Student: The target is a STAS/SEC14 domain-containing protein from Acidobacteriota.

Target sequence: MPFAFTDLGSHYLLVLSGVFTDRDLRELALTVKAAEEAAPVTLNRIVDGTQIESFKIGFPILSILTERRRAFPVKNPIKTALLVRGKVAFGLARMFQLLNTAPGVQVRIVDSREEALAWFEGGAPNRMDNSAFPG

Starting minibinder: SLLRIYQRAWPLIERRLAARGETVEEFIRNNTFEDVYDFVDDAVHSVGADEAGLKSPDDLSEEQEEELFEIAISMLIDRKRELQQ

Predicted structure:
Amino acid sequence: MPFAFTDLGSHYLLVLSGVFTDRDLRELALTVKAAEEAAPVTLNRIVDGTQIESFKIGFPILSILTERRRAFPVKNPIKTALLVRGKVAFGLARMFQLLNTAPGVQVRIVDSREEALAWFEGGAPNRMDNSAFPG
Amino acid sequence: SLLRIYQRAWPLIERRLAARGETVEEFIRNNTFEDVYDFVDDAVHSVGADEAGLKSPDDLSEEQEEELFEIAISMLIDRKRELQQ
Repeated sequence: MPFAFTDLGSHYLLVLSGVFTDRDLRELALTVKAAEEAAPVTLNRIVDGTQIESFKIGFPILSILTERRRAFPVKNPIKTALLVRGKVAFGLARMFQLLNTAPGVQVRIVDSREEALAWFEGGAPNRMDNSAFPG
Repeated sequence: SLLRIYQRAWPLIERRLAARGETVEEFIRNNTFEDVYDFVDDAVHSVGADEAGLKSPDDLSEEQEEELFEIAISMLIDRKRELQQ
């Protein structure tokens, strides 16, 4: 099972694991889209990629997903926290963060779920803030 | 300078791919992000070590590594945009 999606009420939690592929990323995006469409308010989310063993993701899929989000904007401003381990995973997260141009979507790379939750509640600035680009 | 590392690394990447009969477009299209990132990162680190007067990328400091990481990411973003024109 390459990902688990949980609606925790206050936010969505996505736990990614194993060998993560283009197909998994597409299915993840569809799962998130369905959850967003089913509710009147779109929630902040944590994408926890710390359990990923390897990425089998082609380079073009990132463009497709970021362009799709831009074409289908969120209902309300959201925060997306990316929790990753390792240089390759961090590179992928950094690219996603920098490619994000969708209005109302902030993307931040965090060191822990606790840091993400603090950010969702308007907490202290990230000590290792690599970006947060409100539109 | 970081700009010089950026400007030197991409032709090195192109030459390395050409040596195996592959264009950058073919490489990016036919390989995973991890493979593309590793290939680019290797070239950036080789140039970075050379620019710093080091015998090996293994001698780069943590601060230098962080700067080279951002160069590699910047290059990947720029090339992705060019390929989508």

Where does the binder sit?

Tutor: On a largely hydrophobic, helical patch around target F59, V88 and M95, bordered by the charged K87 and R94 and a loop containing I57. All structures and outcomes here are computed, so real binding may differ.

Student: Each round changes the binder and compares it with the running best, initially the starting design. Good or bad for binding: F69→Q?

Tutor: Neither, by prediction, so it is not kept. In helix 4, F69 lies against target F90, G91 and R94. Glutamine keeps F90 and hydrogen-bonds to the target's K87 backbone, perhaps offsetting the lost packing.

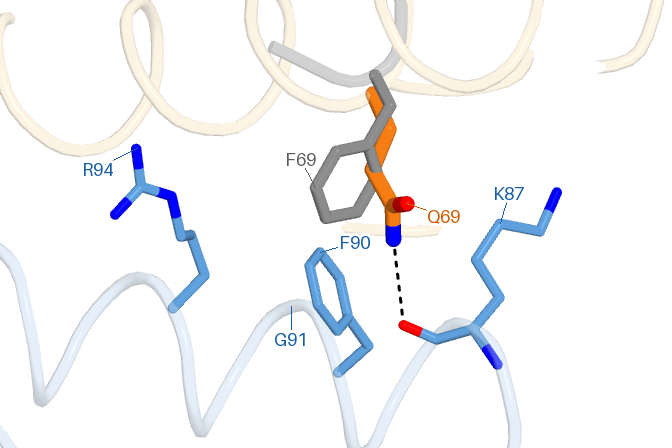
F69→Q beside target K87, F90 and R94, with the old side chain gray, the new one orange and target residues blue, as in every close-up. Throughout, dashed lines are the polar contacts of just the one model drawn; only those that persist from model to model count as bonds in the text.

Student: What's F33→W likely to do to binding?

Tutor: Likely diminish it. This helix 3 residue nestles among target F59, V88, G91, L92 and M95, and its backbone bonds to I57. Tryptophan keeps all of these, so the contacts don't explain the decline; the larger ring may fit less comfortably.

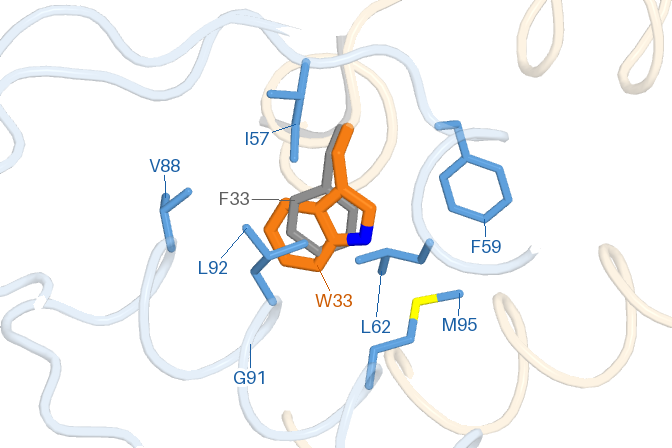
F33→W amid target I57, F59, V88, L92 and M95.

Student: Is it correct to say that E34→M outperforms the running best?

Tutor: Incorrect; it is predicted to do far worse. E34, in helix 3, rests against target V88. Methionine might seem to suit that hydrophobic neighbor, but the variant has no reliable placement on the target, leaving the cause unclear.

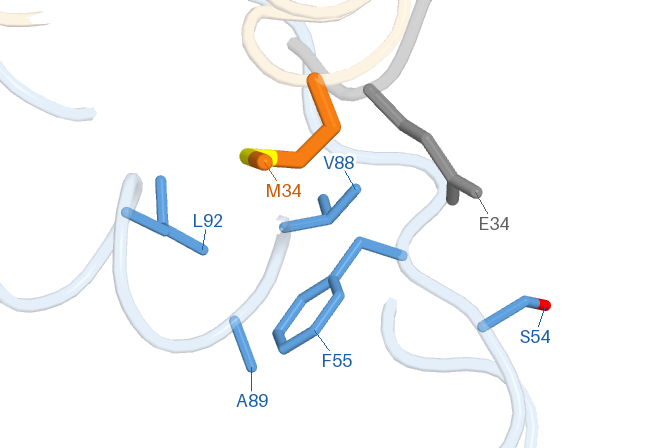
E34→M overlaid on the earlier design's pose, near target F55, V88 and L92.

Student: Is N31→S worse at binding than the running best?

Tutor: No, it is predicted to be better and becomes the running best. In the loop before helix 3, asparagine only grazes target G58 and F59. With serine, the backbone hydrogen-bonds to F59's backbone, and binder F33 reaches target L62. The smaller side chain may let the loop settle closer.

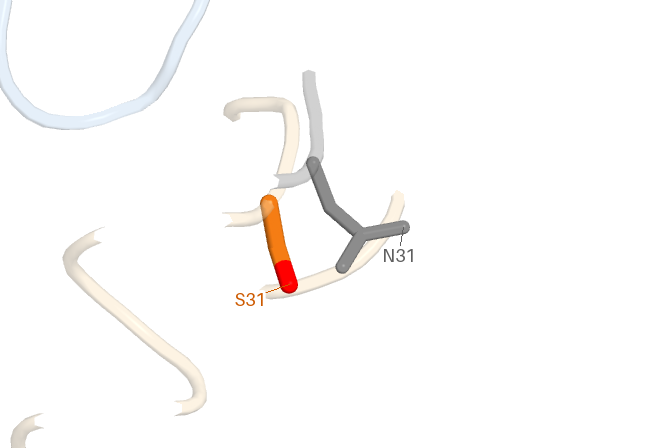
N31→S, with no target residue near enough to be drawn.

Student: Would E34→D with L76→T outcompete the running best?

Tutor: No, plausibly it would lose by a wide margin, and its pose is uncertain. Aspartate shortens the side chain at target V88, while threonine replaces a helix 4 leucine touching target F59 and M95. Both favor helices less than the originals, and either could be responsible.

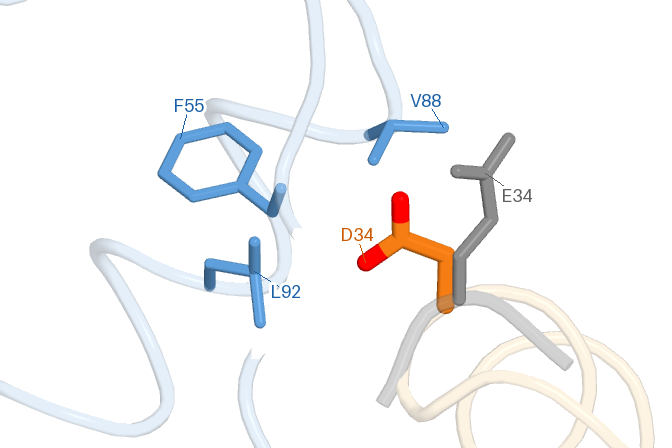
E34→D near target F55, V88 and L92.

Student: Good or bad for binding: R29→K with Q84→I?

Tutor: Bad, in the prediction. Binder position 29, in helix 2, only brushes target P60 either way. Near the end of helix 4, isoleucine touches target S63 but cannot make glutamine's hydrogen bond to it. That may be the cost, though the changes aren't separated.

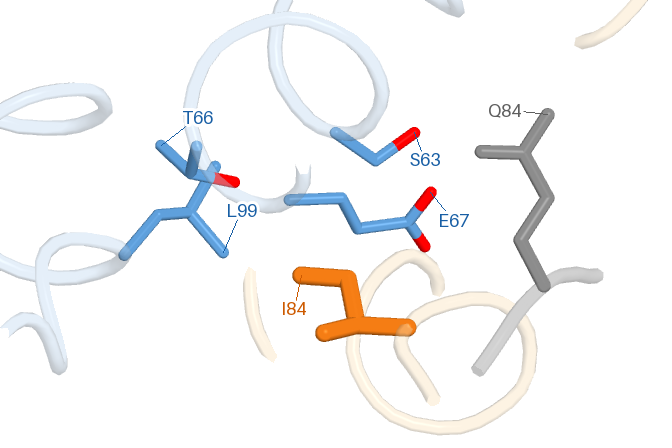
Q84→I near target S63, T66 and E67, with the old binder overlaid on the new pose.

Student: What's L76→V likely to do to binding?

Tutor: Likely diminish it greatly, with no dependable pose. Valine is hydrophobic too, but shorter and branched near the backbone, so it may fail to span target F59 and M95 as leucine does.

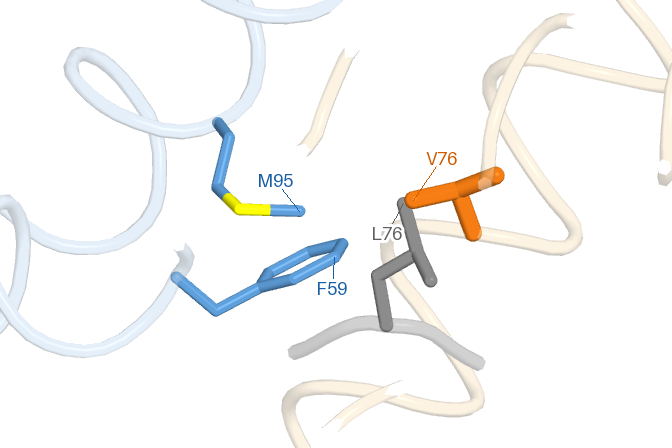
L76→V beside target F59 and M95.

Student: Is it correct to say that I28→V with S31→Y outperforms the running best?

Tutor: Incorrect; it is expected to underperform. In helix 2, valine still touches target F59, as isoleucine does. Tyrosine loses the loop's backbone bond to F59 and only skims the target.

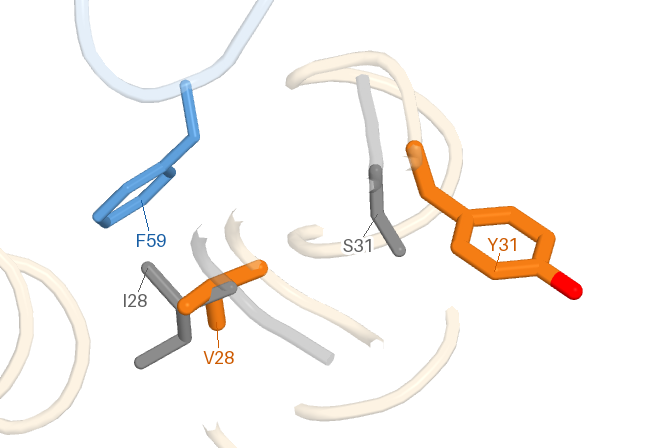
I28→V and S31→Y with target F59.

Student: Is S31→Y alone worse at binding than the running best?

Tutor: Yes, it is predicted to be worse. The backbone bond to target F59 goes again, as does binder F33's contact with target L62. Tyrosine alone therefore suffices for a decline, possibly because its bulk holds the loop away.

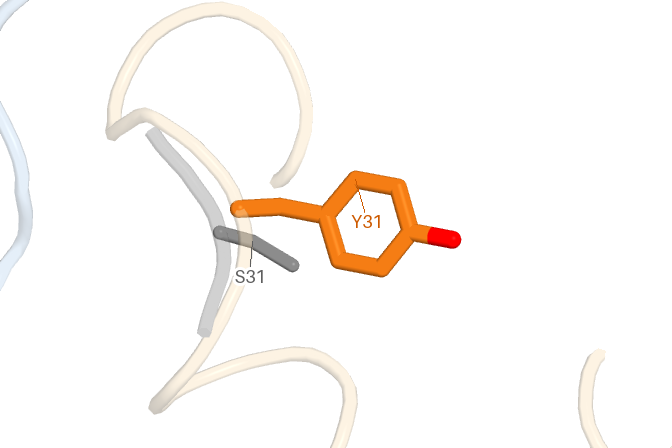
S31→Y, with no target residue within drawing range.

Student: Would L76→W outcompete the running best?

Tutor: No, plausibly it would lose heavily, and it cannot be placed with confidence. Since both smaller and larger replacements fare poorly, the space by target F59 and M95 seems to need leucine's shape.

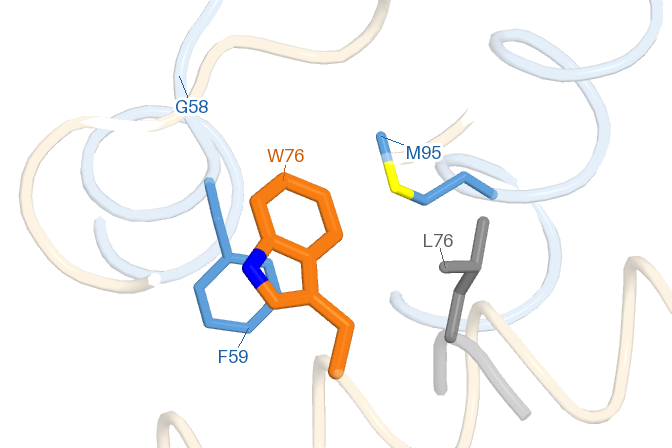
L76→W near target G58, F59 and M95.

Student: Good or bad for binding: Y37→E with K80→L?

Tutor: Very bad, by prediction, with no trustworthy pose. Y37, in helix 3, leans on target K87, and K80, in helix 4, lies along target F59, L62, S63 and L99. One change adds a charge and the other removes one; this round cannot apportion the blame.

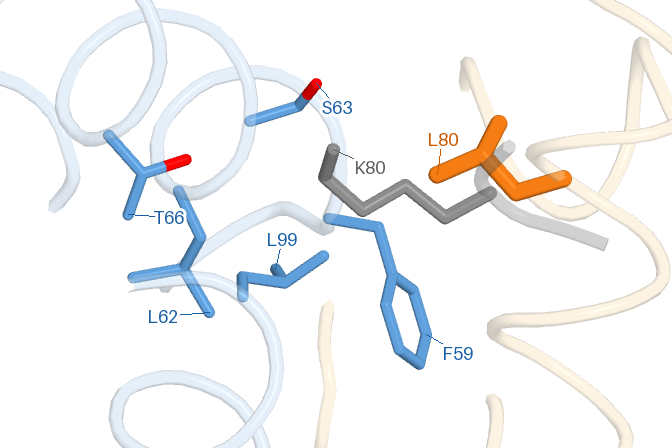
K80→L among target F59, L62, S63 and L99.

Student: What's K80→I likely to do to binding?

Tutor: Likely enhance it greatly, and it becomes the running best. Isoleucine keeps target F59, S63 and L99, while binder R79 and L83 gain contacts with target F59 and P60, respectively. Removing a charge from this greasy patch probably lets the end of helix 4 pack more closely.

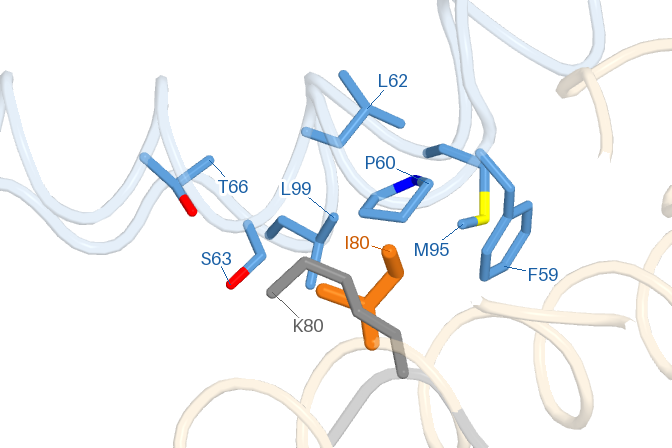
K80→I among target F59, P60, S63 and L99.

Student: Is it correct to say that R79→Q with I80→L outperforms the running best?

Tutor: Correct; it is predicted to do better, and both changes carry forward. Glutamine keeps arginine's contact with target F59, leucine trades target L99 for L62, and binder L83 now reaches F59 too. Neither change earns sole credit, but leucine's acceptance here casts suspicion on Y37→E in the earlier pair.

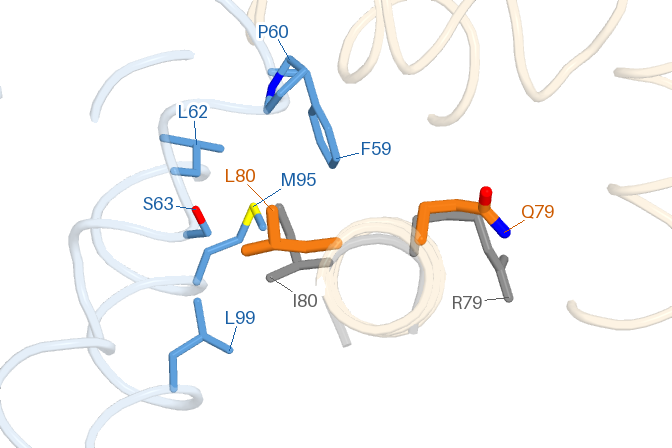
R79→Q and I80→L near target F59, L62, S63 and L99.

Student: Is S31→Y with I77→F worse at binding than the running best?

Tutor: Yes, far worse in the prediction. Tyrosine again forfeits the backbone bond to target F59. In helix 4, phenylalanine meets the same target residues as isoleucine: M95, L98 and L99. It may crowd them, but its effect isn't isolated.

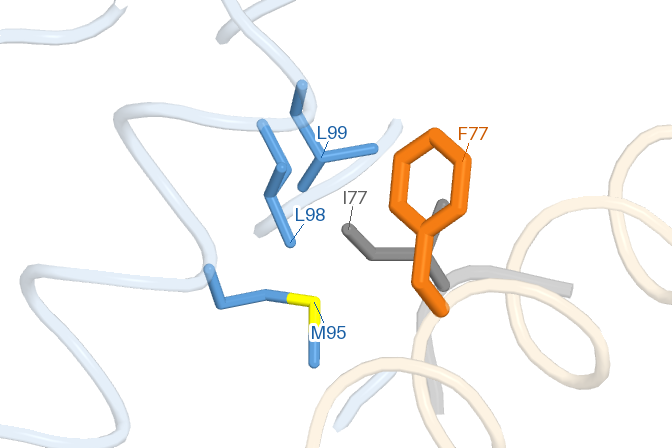
I77→F against target M95, L98 and L99.

Student: Would Y37→M outcompete the running best?

Tutor: Plausibly not; they look evenly matched, so tyrosine stays. Methionine loses target G91 but still covers K87 and V88, suggesting that a long nonpolar side chain can stand in for the ring.

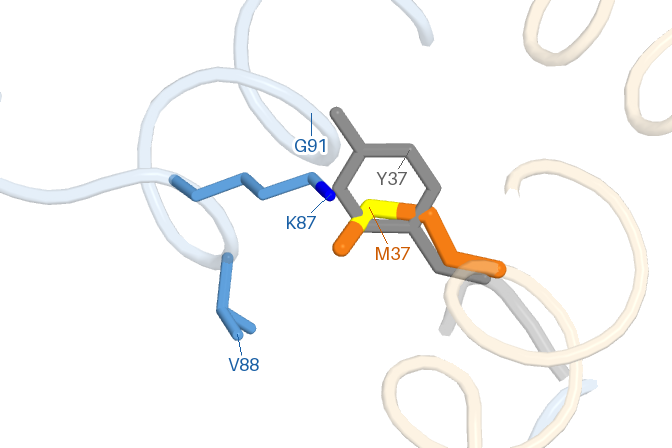
Y37→M beside target K87, V88 and G91.

Student: Good or bad for binding: I28→W with F33→L?

Tutor: Predicted to be very bad. Tryptophan still touches only target F59. Leucine keeps the backbone bond to target I57 but loses L62, V88 and M95. An underfilled pocket is a plausible cause, though tryptophan may contribute.

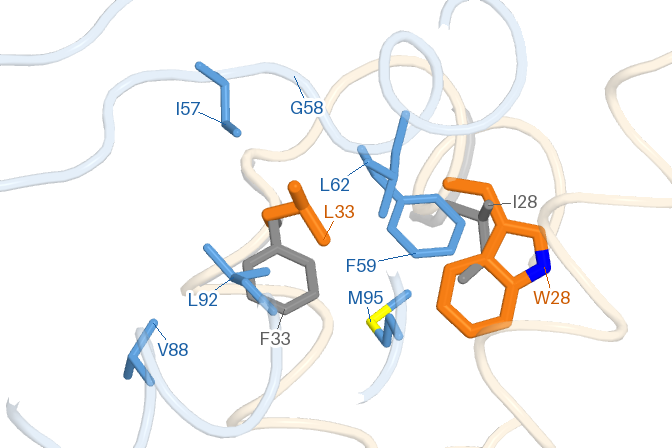
I28→W and F33→L near target F59, L62, V88 and M95.

Student: What's Y37→D with E70→W likely to do to binding?

Tutor: Likely diminish it sharply. Aspartate forms a salt bridge with target K87 but gives up packing on K87, V88 and G91. In helix 4, tryptophan trades a salt bridge with target R94 for contact with F90, R94, I109 and M128. The gains apparently fail to cover the losses, and either change could be at fault.

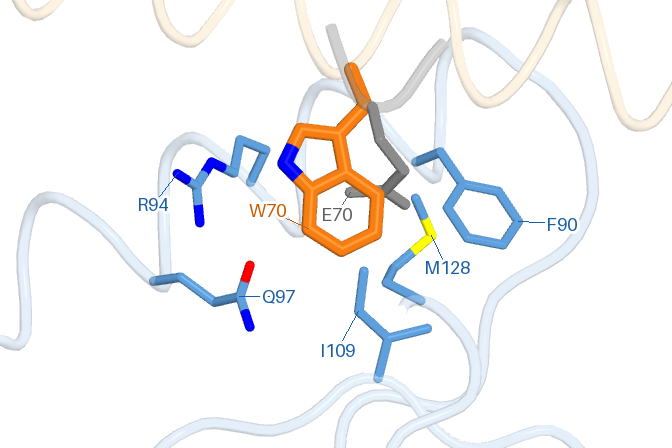
E70→W near target F90, R94, I109 and M128, with the old binder overlaid on the new pose.

Student: Is it correct to say that I73→W outperforms the running best?

Tutor: Incorrect; it is expected to do far worse. I73, in helix 4, sits against target G91, R94 and M95. Tryptophan loses R94, and binder S31's backbone bond disappears, along with F33's contacts to target I57 and L62. The bulky ring may wedge the surfaces apart.

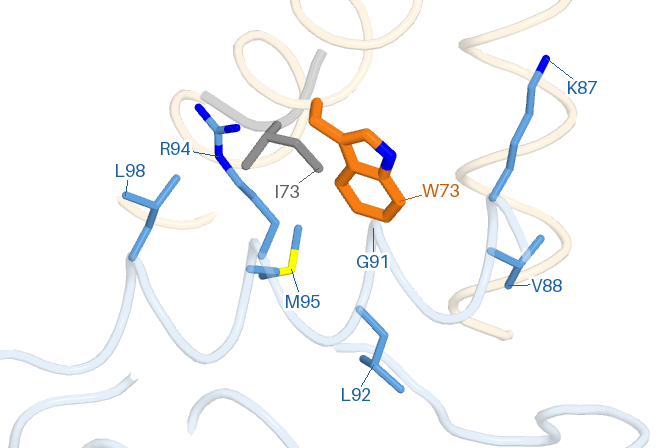
I73→W near target G91, R94 and M95.

Student: Which design is best overall?

Tutor: The one carrying N31→S, R79→Q and K80→L. It is predicted to bind far better than the start, with a confidently modelled interface.

Final sequence: SLLRIYQRAWPLIERRLAARGETVEEFIRNSTFEDVYDFVDDAVHSVGADEAGLKSPDDLSEEQEEELFEIAISMLIDQLRELQQ

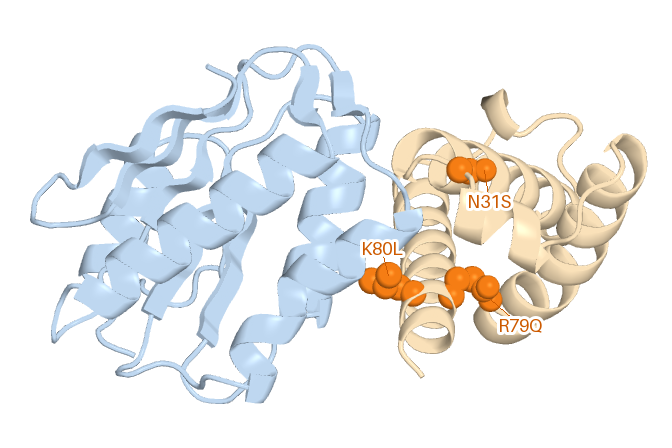
The final complex, with the target pale blue, the binder pale orange and side chains that differ from the start as orange spheres.

Student: What does this target want from a binder?

Tutor: The predictions favor closely fitted hydrophobic side chains around target F59 and M95: binder F33, I73 and L76, supported by I28 and I77. They favor leucine or isoleucine over lysine at binder position 80, and serine at 31, where the loop's backbone bonds to the target alongside that of F33.

At the rim, the best design keeps binder E34 against target V88, and salt bridges from binder D41 and E70 to target K87 and R94. Binder position 37 accepts tyrosine or methionine, and 69 phenylalanine or glutamine.

The predictions disfavor tryptophan at binder positions 33, 73 and 76, valine at 76, tyrosine at 31 and methionine at 34. Acidic residues at 37 also look risky, though they appear only alongside other changes.